# Antibody mutations against a DUF4160 protein

The target is a DUF4160 domain-containing protein from Desulfovibrionaceae. Its site spans several strands and neighbouring loops and helices, mixing hydrophobic and polar side chains.

Target: MLVSGEKLISPTIHRINKIKISLNANDHNSPHIHVVSPDFIVLINIRTCEVFKGQARAAQLNDVLSWVKENQEWLLEEWEKRGK

Starting antibody Fv: VH: QVQLQQSGAEVMKPGASVKISCKGTGYNSTGHFFEWVKQRPGHGLERIGEIFLLDRGPNYNEKFRGKATFTADKSSKTAYMQLSSLTSEDSAVYYCARSTEDDTYMDYWGQGTSVTVSS VL: DVLMTQTPLSLPVSLGDQASISCRSSQSLSNSLVRSSVEWYLQKPGQSPKLLIYKISNRASGVPDRFSGSGSGTDFTLKISRVEAEDLGVYYCFQRALESATFGGGTKLEIK

Predicted complex (target, then binder):
């Protein structure tokens, strides 16, 4: 990515259709991911695999929650690497 | 100290659009939502929706989808709500509030912006 | 959508009385996908709303201990053990579940 990184952003680590999943390791103590689509945003705790913030219909999240559960260990490793 | 400063009162004609702003000061974090709440005179509070400042992802109450549009500017910590196709039903005080990643509650509120749609 | 029904709509009290405000959700707020939360807000005349209670029973900073919140499932209660003049205003419950975030209709606490 040669384009100016002047802005934002949590880099996308995975996509499911129009849903973007990004990992934003900041000063926040709870490992979490951002799940963003044109219609909604939710934040999911990686350790519990539960939505803790945002709003969505449960049916919109089935594939995401399955993916998080299947990749939980990798997500926790990525959180630790990037949060250092 | 945390403050949310909203733009001033607006008097608008039916059919027009209005854009109101909410600026956060006194804190450094961008990991939070701006929440928007409507209160018509003599009525209760009604949640319009939210936008996450960092990602700019919006959540709308379905009643307000198409009526309200949220945008945000991370660098100035300012959120905007545009109301389109104004009618007398849109005459209200509009509040913004902050809710953080770790907590669900709205800990700080703006002073409110009065919108009056006159016929 | 989750409907929050507050009762009573108006609650006249004498200073020093105990006041109790009820909020009932149309669906259970024990959803395992989202940590459901019930909050209480006070809007004093001419002011913005102010947080009183979060996560059902936790008082926000600076809120006197005469305020208490309780409840589970569909039934939630805010109690004021001794009403003072500065407690007057409109109280709103608020729920945030996965698919919905809504205020109750409000309860006006007023001196009789």
């Amino acid at each position: 990515m040669l384009v100016s990184g002047e802005k934002l952003i949590s880099p996308t680590i995975h996509r499911i259709n129009k849903i973007k999943i990004s990992l934003n390791a900041n000063d926040h103590n709870s490992p979490h991911i951002h799940v963003v689509s044109p219609d909604f945003i939710v934040l999911i705790n990686i350790r519990t695999c539960e939505v803790f913030k945002g709003q969505a219909r449960a049916a919109q999240l089935n594939d995401v929650l399955s993916w998080v559960k299947e990749n939980q260990e990798w997500l926790l490793e990525e959180w630790e690497k990037r949060g250092k | 100290q945390v403050q949310l400063q909203q733009s001033g009162a607006e008097v608008m004609k039916p059919g027009a659009s209005v854009k109101i702003s909410c600026k956060g000061t006194g804190y450094n974090s961008t990991g939070h939502f701006f929440e928007w709440v409507k209160q018509r005179p003599g009525h209760g509070l009604e949640r319009i929706g939210e936008i996450f400042l960092l990602d700019r992802g919006p959540n709308y109450n379905e009643k307000f989808r198409g009526k309200a549009t949220f945008t945000a500017d991370k660098s100035s910590k300012t959120a905007y709500m545009q109301l389109s196709s104004l009618t007398s039903e849109d005459s209200a005080v509009y509040y913004c509030a902050r809710s953080t990643e770790d907590d669900t509650y709205m800990d700080y509120w703006g002073q409110g912006t009065s919108v009056t749609v006159s016929s | 959508d989750v409907l929050m029904t507050q009762t009573p709509l108006s609650l006249p009290v004498s200073l020093g009385d105990q006041a109790s405000i009820s909020c009932r959700s149309s669906q259970s707020l024990s959803n395992s996908l989202v940590r459901s939360s019930v909050e209480w807000y006070l809007q004093k005349p001419g002011q913005s709303p102010k947080l009183l209670i979060y996560k059902i029973s936790n008082r926000a900073s600076g809120v006197p201990d005469r305020f208490s919140g309780s409840g589970s499932g569909t039934d939630f209660t805010l109690k004021i053990s001794r009403v003072e003049a500065e407690d007057l205003g409109v109280y709103y419950c608020f729920q945030r579940a996965l698919e919905s975030a809504t205020f109750g209709g409000g309860t006006k606490l007023e001196i009789k």

Nothing here is measured in a lab: all structures and outcomes are computed. Antibody residues carry VH or VL and are numbered sequentially along each chain; the rest belong to the target. Each design is built on and compared with the working design, the best so far.

## VH D55I and VL R35N

VH D55, in CDR-H2, hydrogen-bonds to H34 and lies against V36 and I41. VL R35, in CDR-L1, grazes T48, E50 and V51. Do these mutations leave the target more firmly bound?

Prediction: No, far less firmly. No reliable pose emerges, and neither mutation can be singled out.

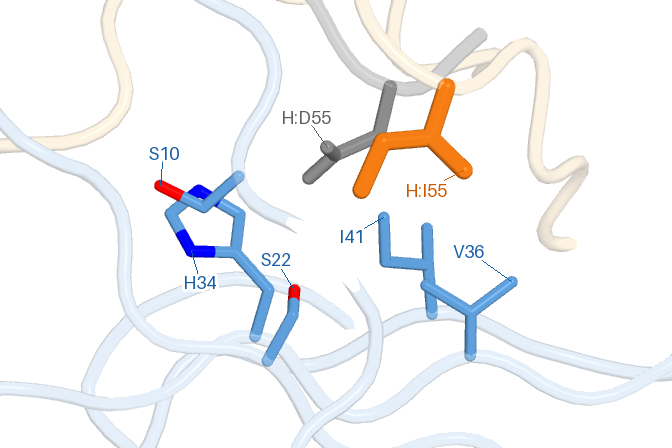
VH D55I near H34, V36 and I41, with the old side chain gray, the new one orange and target residues blue. Throughout, dashed lines are the polar contacts of just the one model drawn; the description keeps to bonds found in a majority of the models.

## VH N59K

VH N59, in CDR-H2, hydrogen-bonds to the I41 backbone and rests against Q55. Is binding preserved with lysine?

Prediction: No, it is greatly reduced, with no dependable pose. A long, charged lysine probably cannot reproduce the short amide's backbone bond.

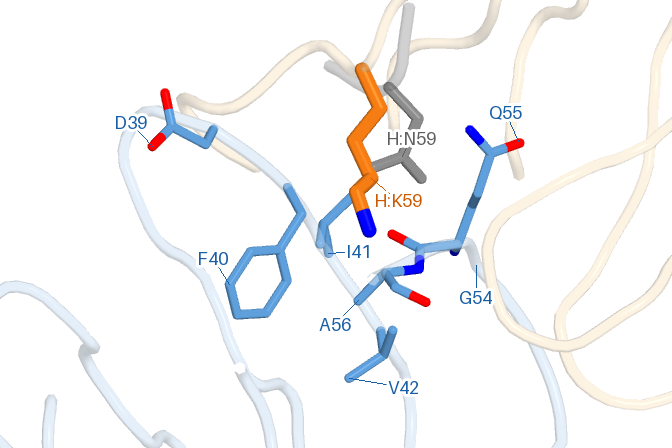
VH N59K, laid onto the earlier pose, near I41 and Q55.

## VH S99G

VH S99, in CDR-H3, hydrogen-bonds to K53. How does glycine affect recognition?

Prediction: Recognition suffers badly, and the placement becomes uncertain. Glycine removes the hydroxyl and may also loosen the loop.

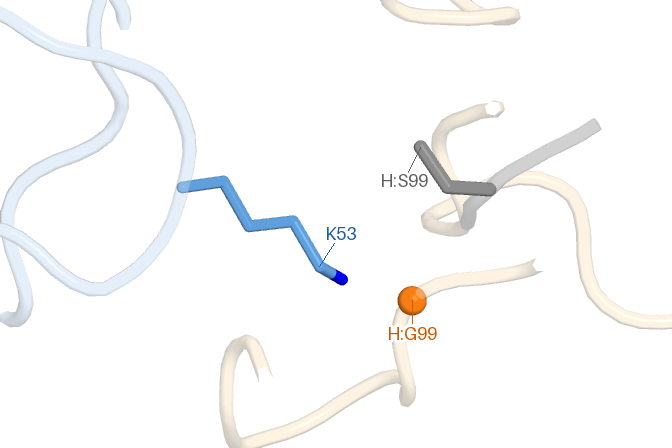
VH S99G beside K53.

## VH P58T

VH P58, in CDR-H2, only brushes D39, F40 and I41. Should threonine go into an affinity-maturation round?

Prediction: Yes, it seems to boost binding, and it joins the working design. Threonine touches the same residues just as lightly, while the VL S100 backbone gains a hydrogen bond to Q55. Local contacts do not explain the gain; replacing the rigid proline may let the antibody settle differently.

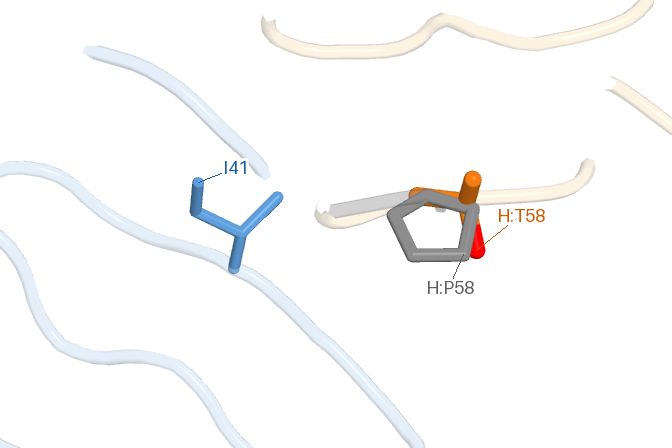
VH P58T beside I41.

## VH E50D, L54W and E101K

In CDR-H2, VH E50 skims G54 and Q55, and VH L54 contacts L8 and N24. VH E101, in CDR-H3, hydrogen-bonds to N26, H32 and H34 and lies against L43. What happens to binding?

Prediction: It decreases sharply, leaving no credible pose. Reversing the charge beside the histidines is a plausible cause, but the shorter acid or bulky tryptophan could also contribute.

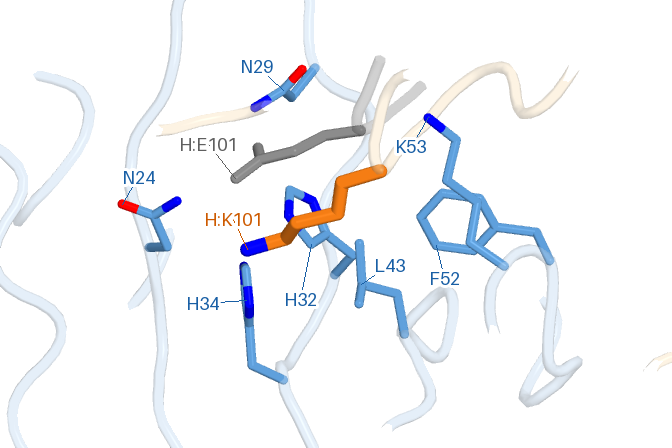
VH E101K, laid onto the earlier pose, near H32, H34 and L43.

## VL L33N, V34Y and R35V

In CDR-L1, VL L33 shares a backbone hydrogen bond with V51, VL V34 leans on V51, and VL R35 barely reaches E50 and V51. Is the target held more firmly after these mutations?

Prediction: Yes, more firmly, and all three carry forward. VL N33 keeps the backbone bond and adds contact with L65, while VL Y34 still meets V51. VL V35 packs against E50 and F52 and forms another backbone bond with V51. The VH T104 backbone also gains a bond to K53. Closer pairing with the target strand may explain the shared gain.

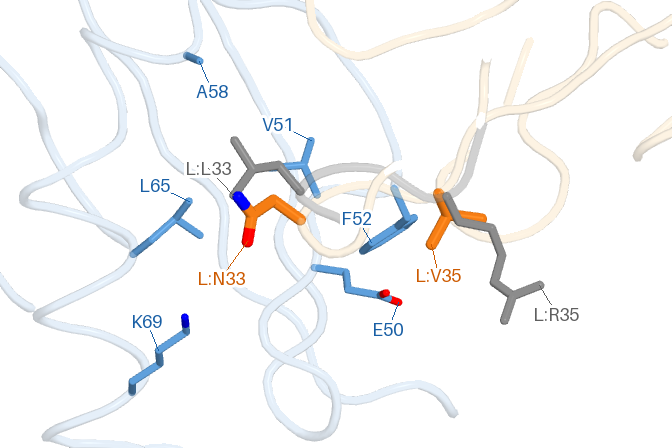
VL L33N and R35V near E50, V51, F52 and L65.

## VH T104E and VL R96W

VH T104, in CDR-H3, presses against K53 and bonds to it through its backbone. VL R96, in CDR-L3, places a positive charge near that lysine. Does binding survive these mutations?

Prediction: No, it is much reduced. The pose shifts, and both new residues make only glancing contact. VH E35 loses its salt bridge to K53, and VH E101 leaves L43. The charges look better matched, but the new shapes may disrupt the fit around the lysine.

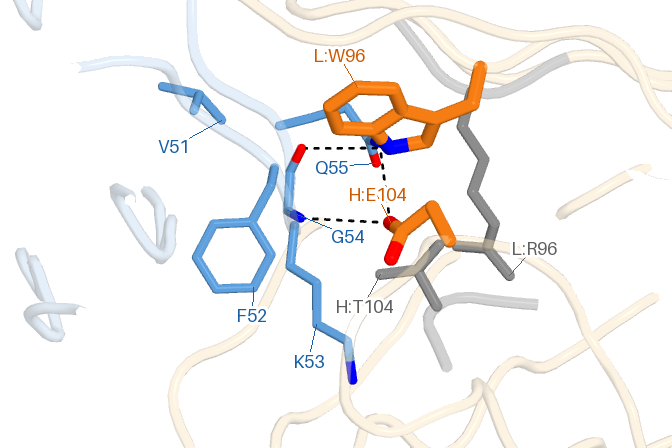
VH T104E and VL R96W around F52, K53 and Q55.

## VH D55L and D102E

VH D55 hydrogen-bonds to H34, while VH D102, in CDR-H3, lightly touches H28, N29 and S30. What do these mutations do to recognition?

Prediction: Recognition improves, and both enter the working design. VH L55 trades the hydrogen bond for packing against H34 and V36, and the longer VH E102 reaches N29. Either could account for the gain. The earlier isoleucine design may therefore have suffered from isoleucine's shape or the accompanying mutation, rather than simply from losing the acid.

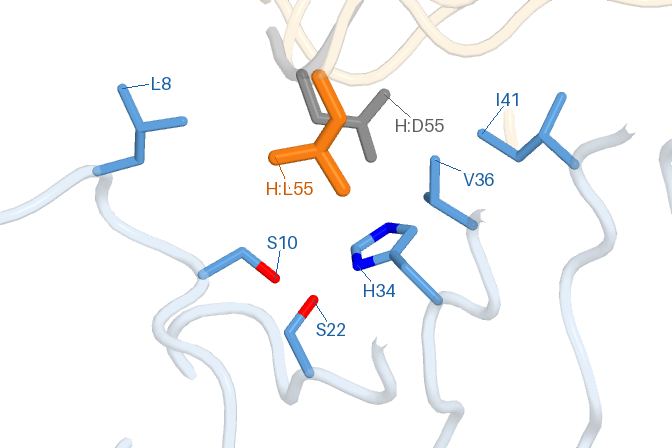
VH D55L near H34, V36 and I41.

## VH F33I, VH E101S and VL E99Y

VH F33, in CDR-H1, sits against I41, L43 and K53. VH E101 bonds to H32 and H34. VL E99, in CDR-L3, contacts R57 and hydrogen-bonds to the A58 backbone. Do these mutations belong in affinity maturation?

Prediction: No, they seem to undermine binding severely. No trustworthy pose remains. Removing a buttressing ring and two acids disturbs several contacts at once, so the cause is unresolved.

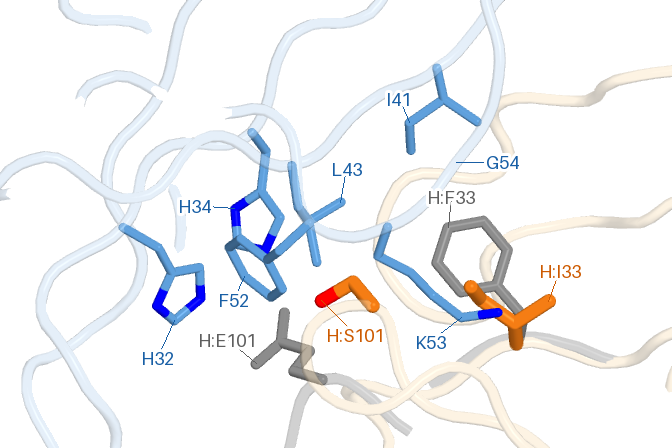
VH E101S and F33I, laid onto the earlier pose, near H32, H34, I41 and K53.

## VH F33D and VL L98F

VH F33 covers I41, L43 and K53. VL L98, in CDR-L3, nestles among V51, A58 and L61 and shares a backbone bond with A56. How does binding respond?

Prediction: It decreases. VH D33 forms a salt bridge with K53 but loses I41 and L43, and the VH E35 bridge disappears. VL F98 gives up leucine's contacts for a backbone bond to Q55. CDR-H2 contacts also rearrange. The new interactions apparently cannot repay the lost hydrophobic packing.

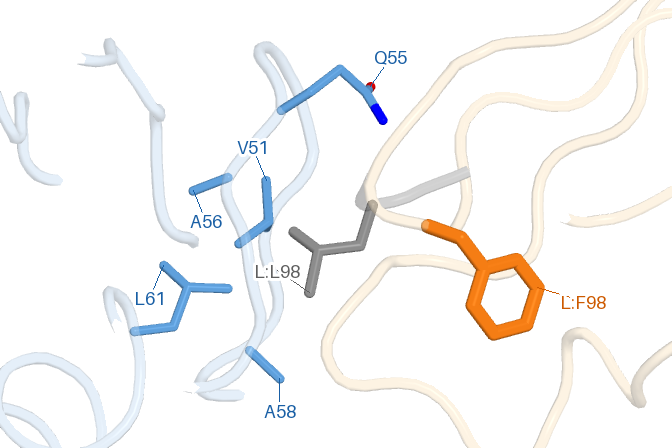
VL L98F near V51, Q55, A58 and L61.

## VH N59D and VL E99D

VH N59 bonds to the I41 backbone, and VL E99 to the A58 backbone. Do two aspartates tighten the hold?

Prediction: No, the hold is far weaker, with no convincing pose. Aspartate lacks asparagine's hydrogen-bond donor and glutamate's reach; either loss may matter.

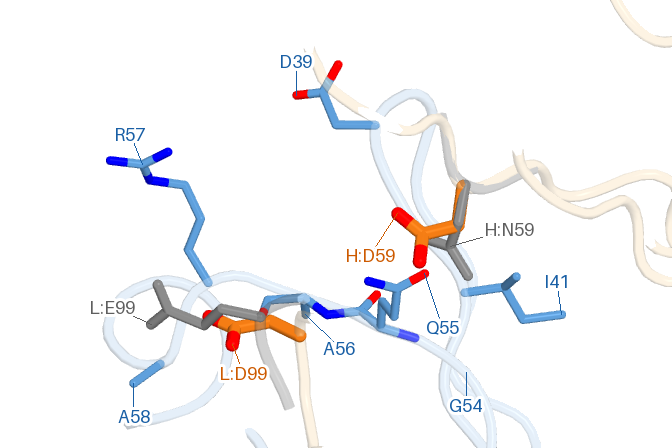
VH N59D and VL E99D, laid onto the earlier pose, near I41, R57 and A58.

## VL N33Y

VL N33 touches L65 and pairs its backbone with V51. Is binding preserved with tyrosine?

Prediction: Yes, essentially preserved, though the working design keeps asparagine. Tyrosine retains the L65 contact without the backbone bond, suggesting some tolerance here.

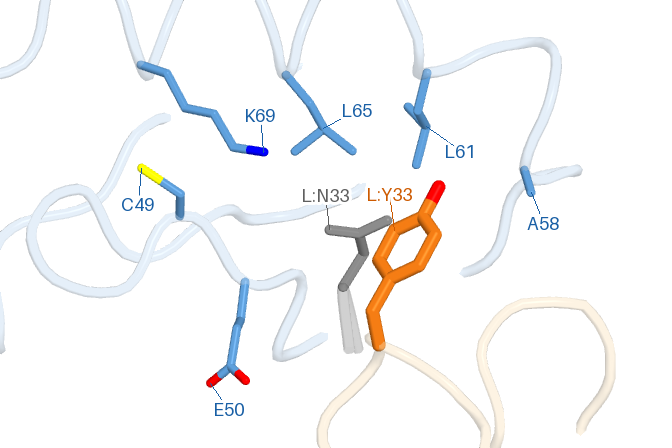
VL N33Y near L61, L65 and K69.

## VH E101D and VL A97V

VH E101 bonds to H32 and H34 and contacts L43. VL A97, in CDR-L3, grazes Q55. How does recognition fare?

Prediction: It suffers greatly. VH D101 keeps only the H32 bond, VL V97 makes no steady contact, and VH E102 loses N29. The shorter acid probably cannot span both histidines, although valine may share the blame.

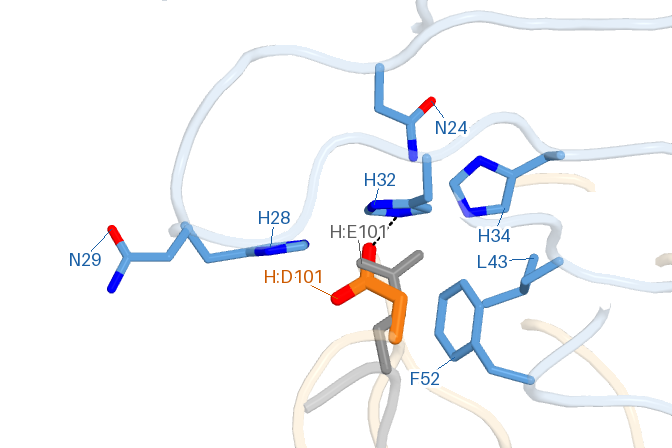
VH E101D near H32, H34 and L43.

## VH E50D, VH E102F and VL L98S

VH E50 now forms a salt bridge with K53, VH E102 contacts N29, and VL L98 packs among V51, A58 and L61. Should these mutations advance to affinity maturation?

Prediction: No, they seem to damage binding heavily, and no pose is well supported. A shortened acid, a ring beside a polar loop and a lost hydrophobic side chain are all possible causes.

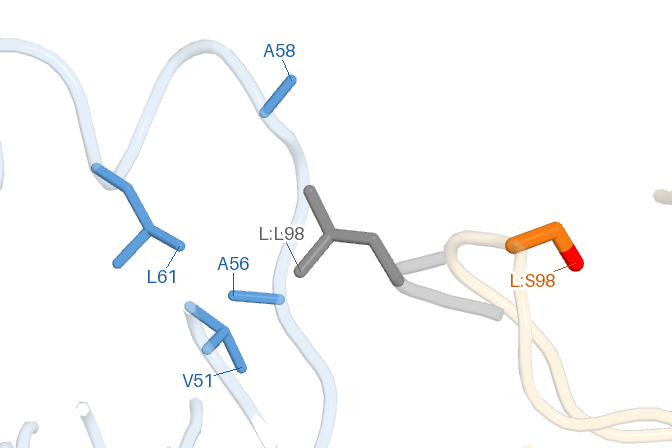
VL L98S, laid onto the earlier pose, near V51, A58 and L61.

## VH F33M, T58V and E102D

VH F33 rests on I41, L43 and K53, VH T58 brushes D39, F40 and I41, and VH E102 meets N29. What becomes of binding?

Prediction: It falls steeply, without a reliable pose. Flexible methionine may replace the flat ring poorly, but the other mutations cannot be excluded.

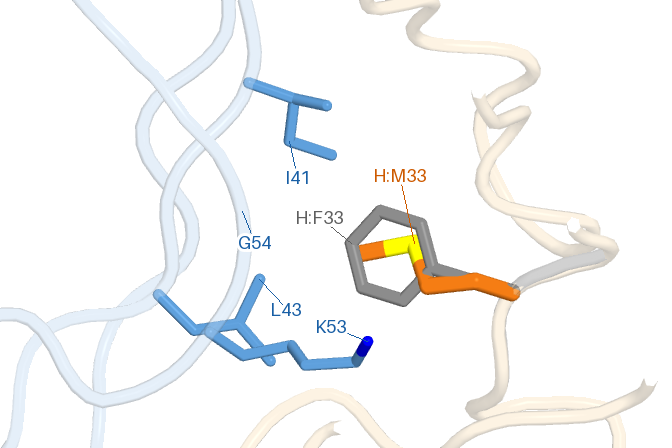
VH F33M, laid onto the earlier pose, near I41, L43 and K53.

## The final design

The best design combines VH D55L, P58T and D102E with VL L33N, V34Y and R35V. Its interface is confidently modelled, and it is predicted to bind far better than the start.

Final sequence: VH: QVQLQQSGAEVMKPGASVKISCKGTGYNSTGHFFEWVKQRPGHGLERIGEIFLLLRGTNYNEKFRGKATFTADKSSKTAYMQLSSLTSEDSAVYYCARSTEEDTYMDYWGQGTSVTVSS VL: DVLMTQTPLSLPVSLGDQASISCRSSQSLSNSNYVSSVEWYLQKPGQSPKLLIYKISNRASGVPDRFSGSGSGTDFTLKISRVEAEDLGVYYCFQRALESATFGGGTKLEIK

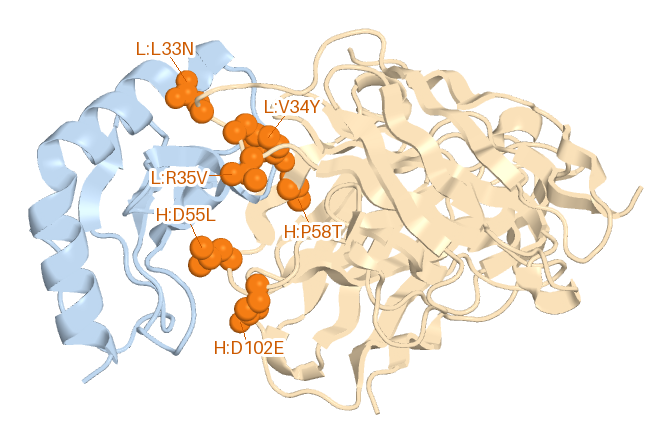
The final complex, with the target pale blue, the antibody pale orange and mutated side chains as orange spheres.

## What the target wants

The predictions favor surrounding K53 with the acids VH E35 and E50, the hydroxyl of VH S99 and close packing from VH T104. They also favor an amide at VH 59 for the I41 backbone, and full-length glutamates at VH 101 for H32 and H34 and at VL 99 for R57 and A58.

The favored hydrophobic contacts are VH F33 against I41 and L43, VH L55 against H34 and V36, and VL L98 among V51, A58 and L61. CDR-L1 does well pairing its backbone with V51, with valine at VL 35 and either asparagine or tyrosine at VL 33. Threonine is preferred to proline at VH 58.

The predictions argue against lysine at VH 59 and glycine at VH 99, each tested alone. Evidence from combined mutations, which is less specific, warns against shortening the contacting glutamates, replacing VH F33 or VL L98, or trading close packing for seemingly better charge pairing.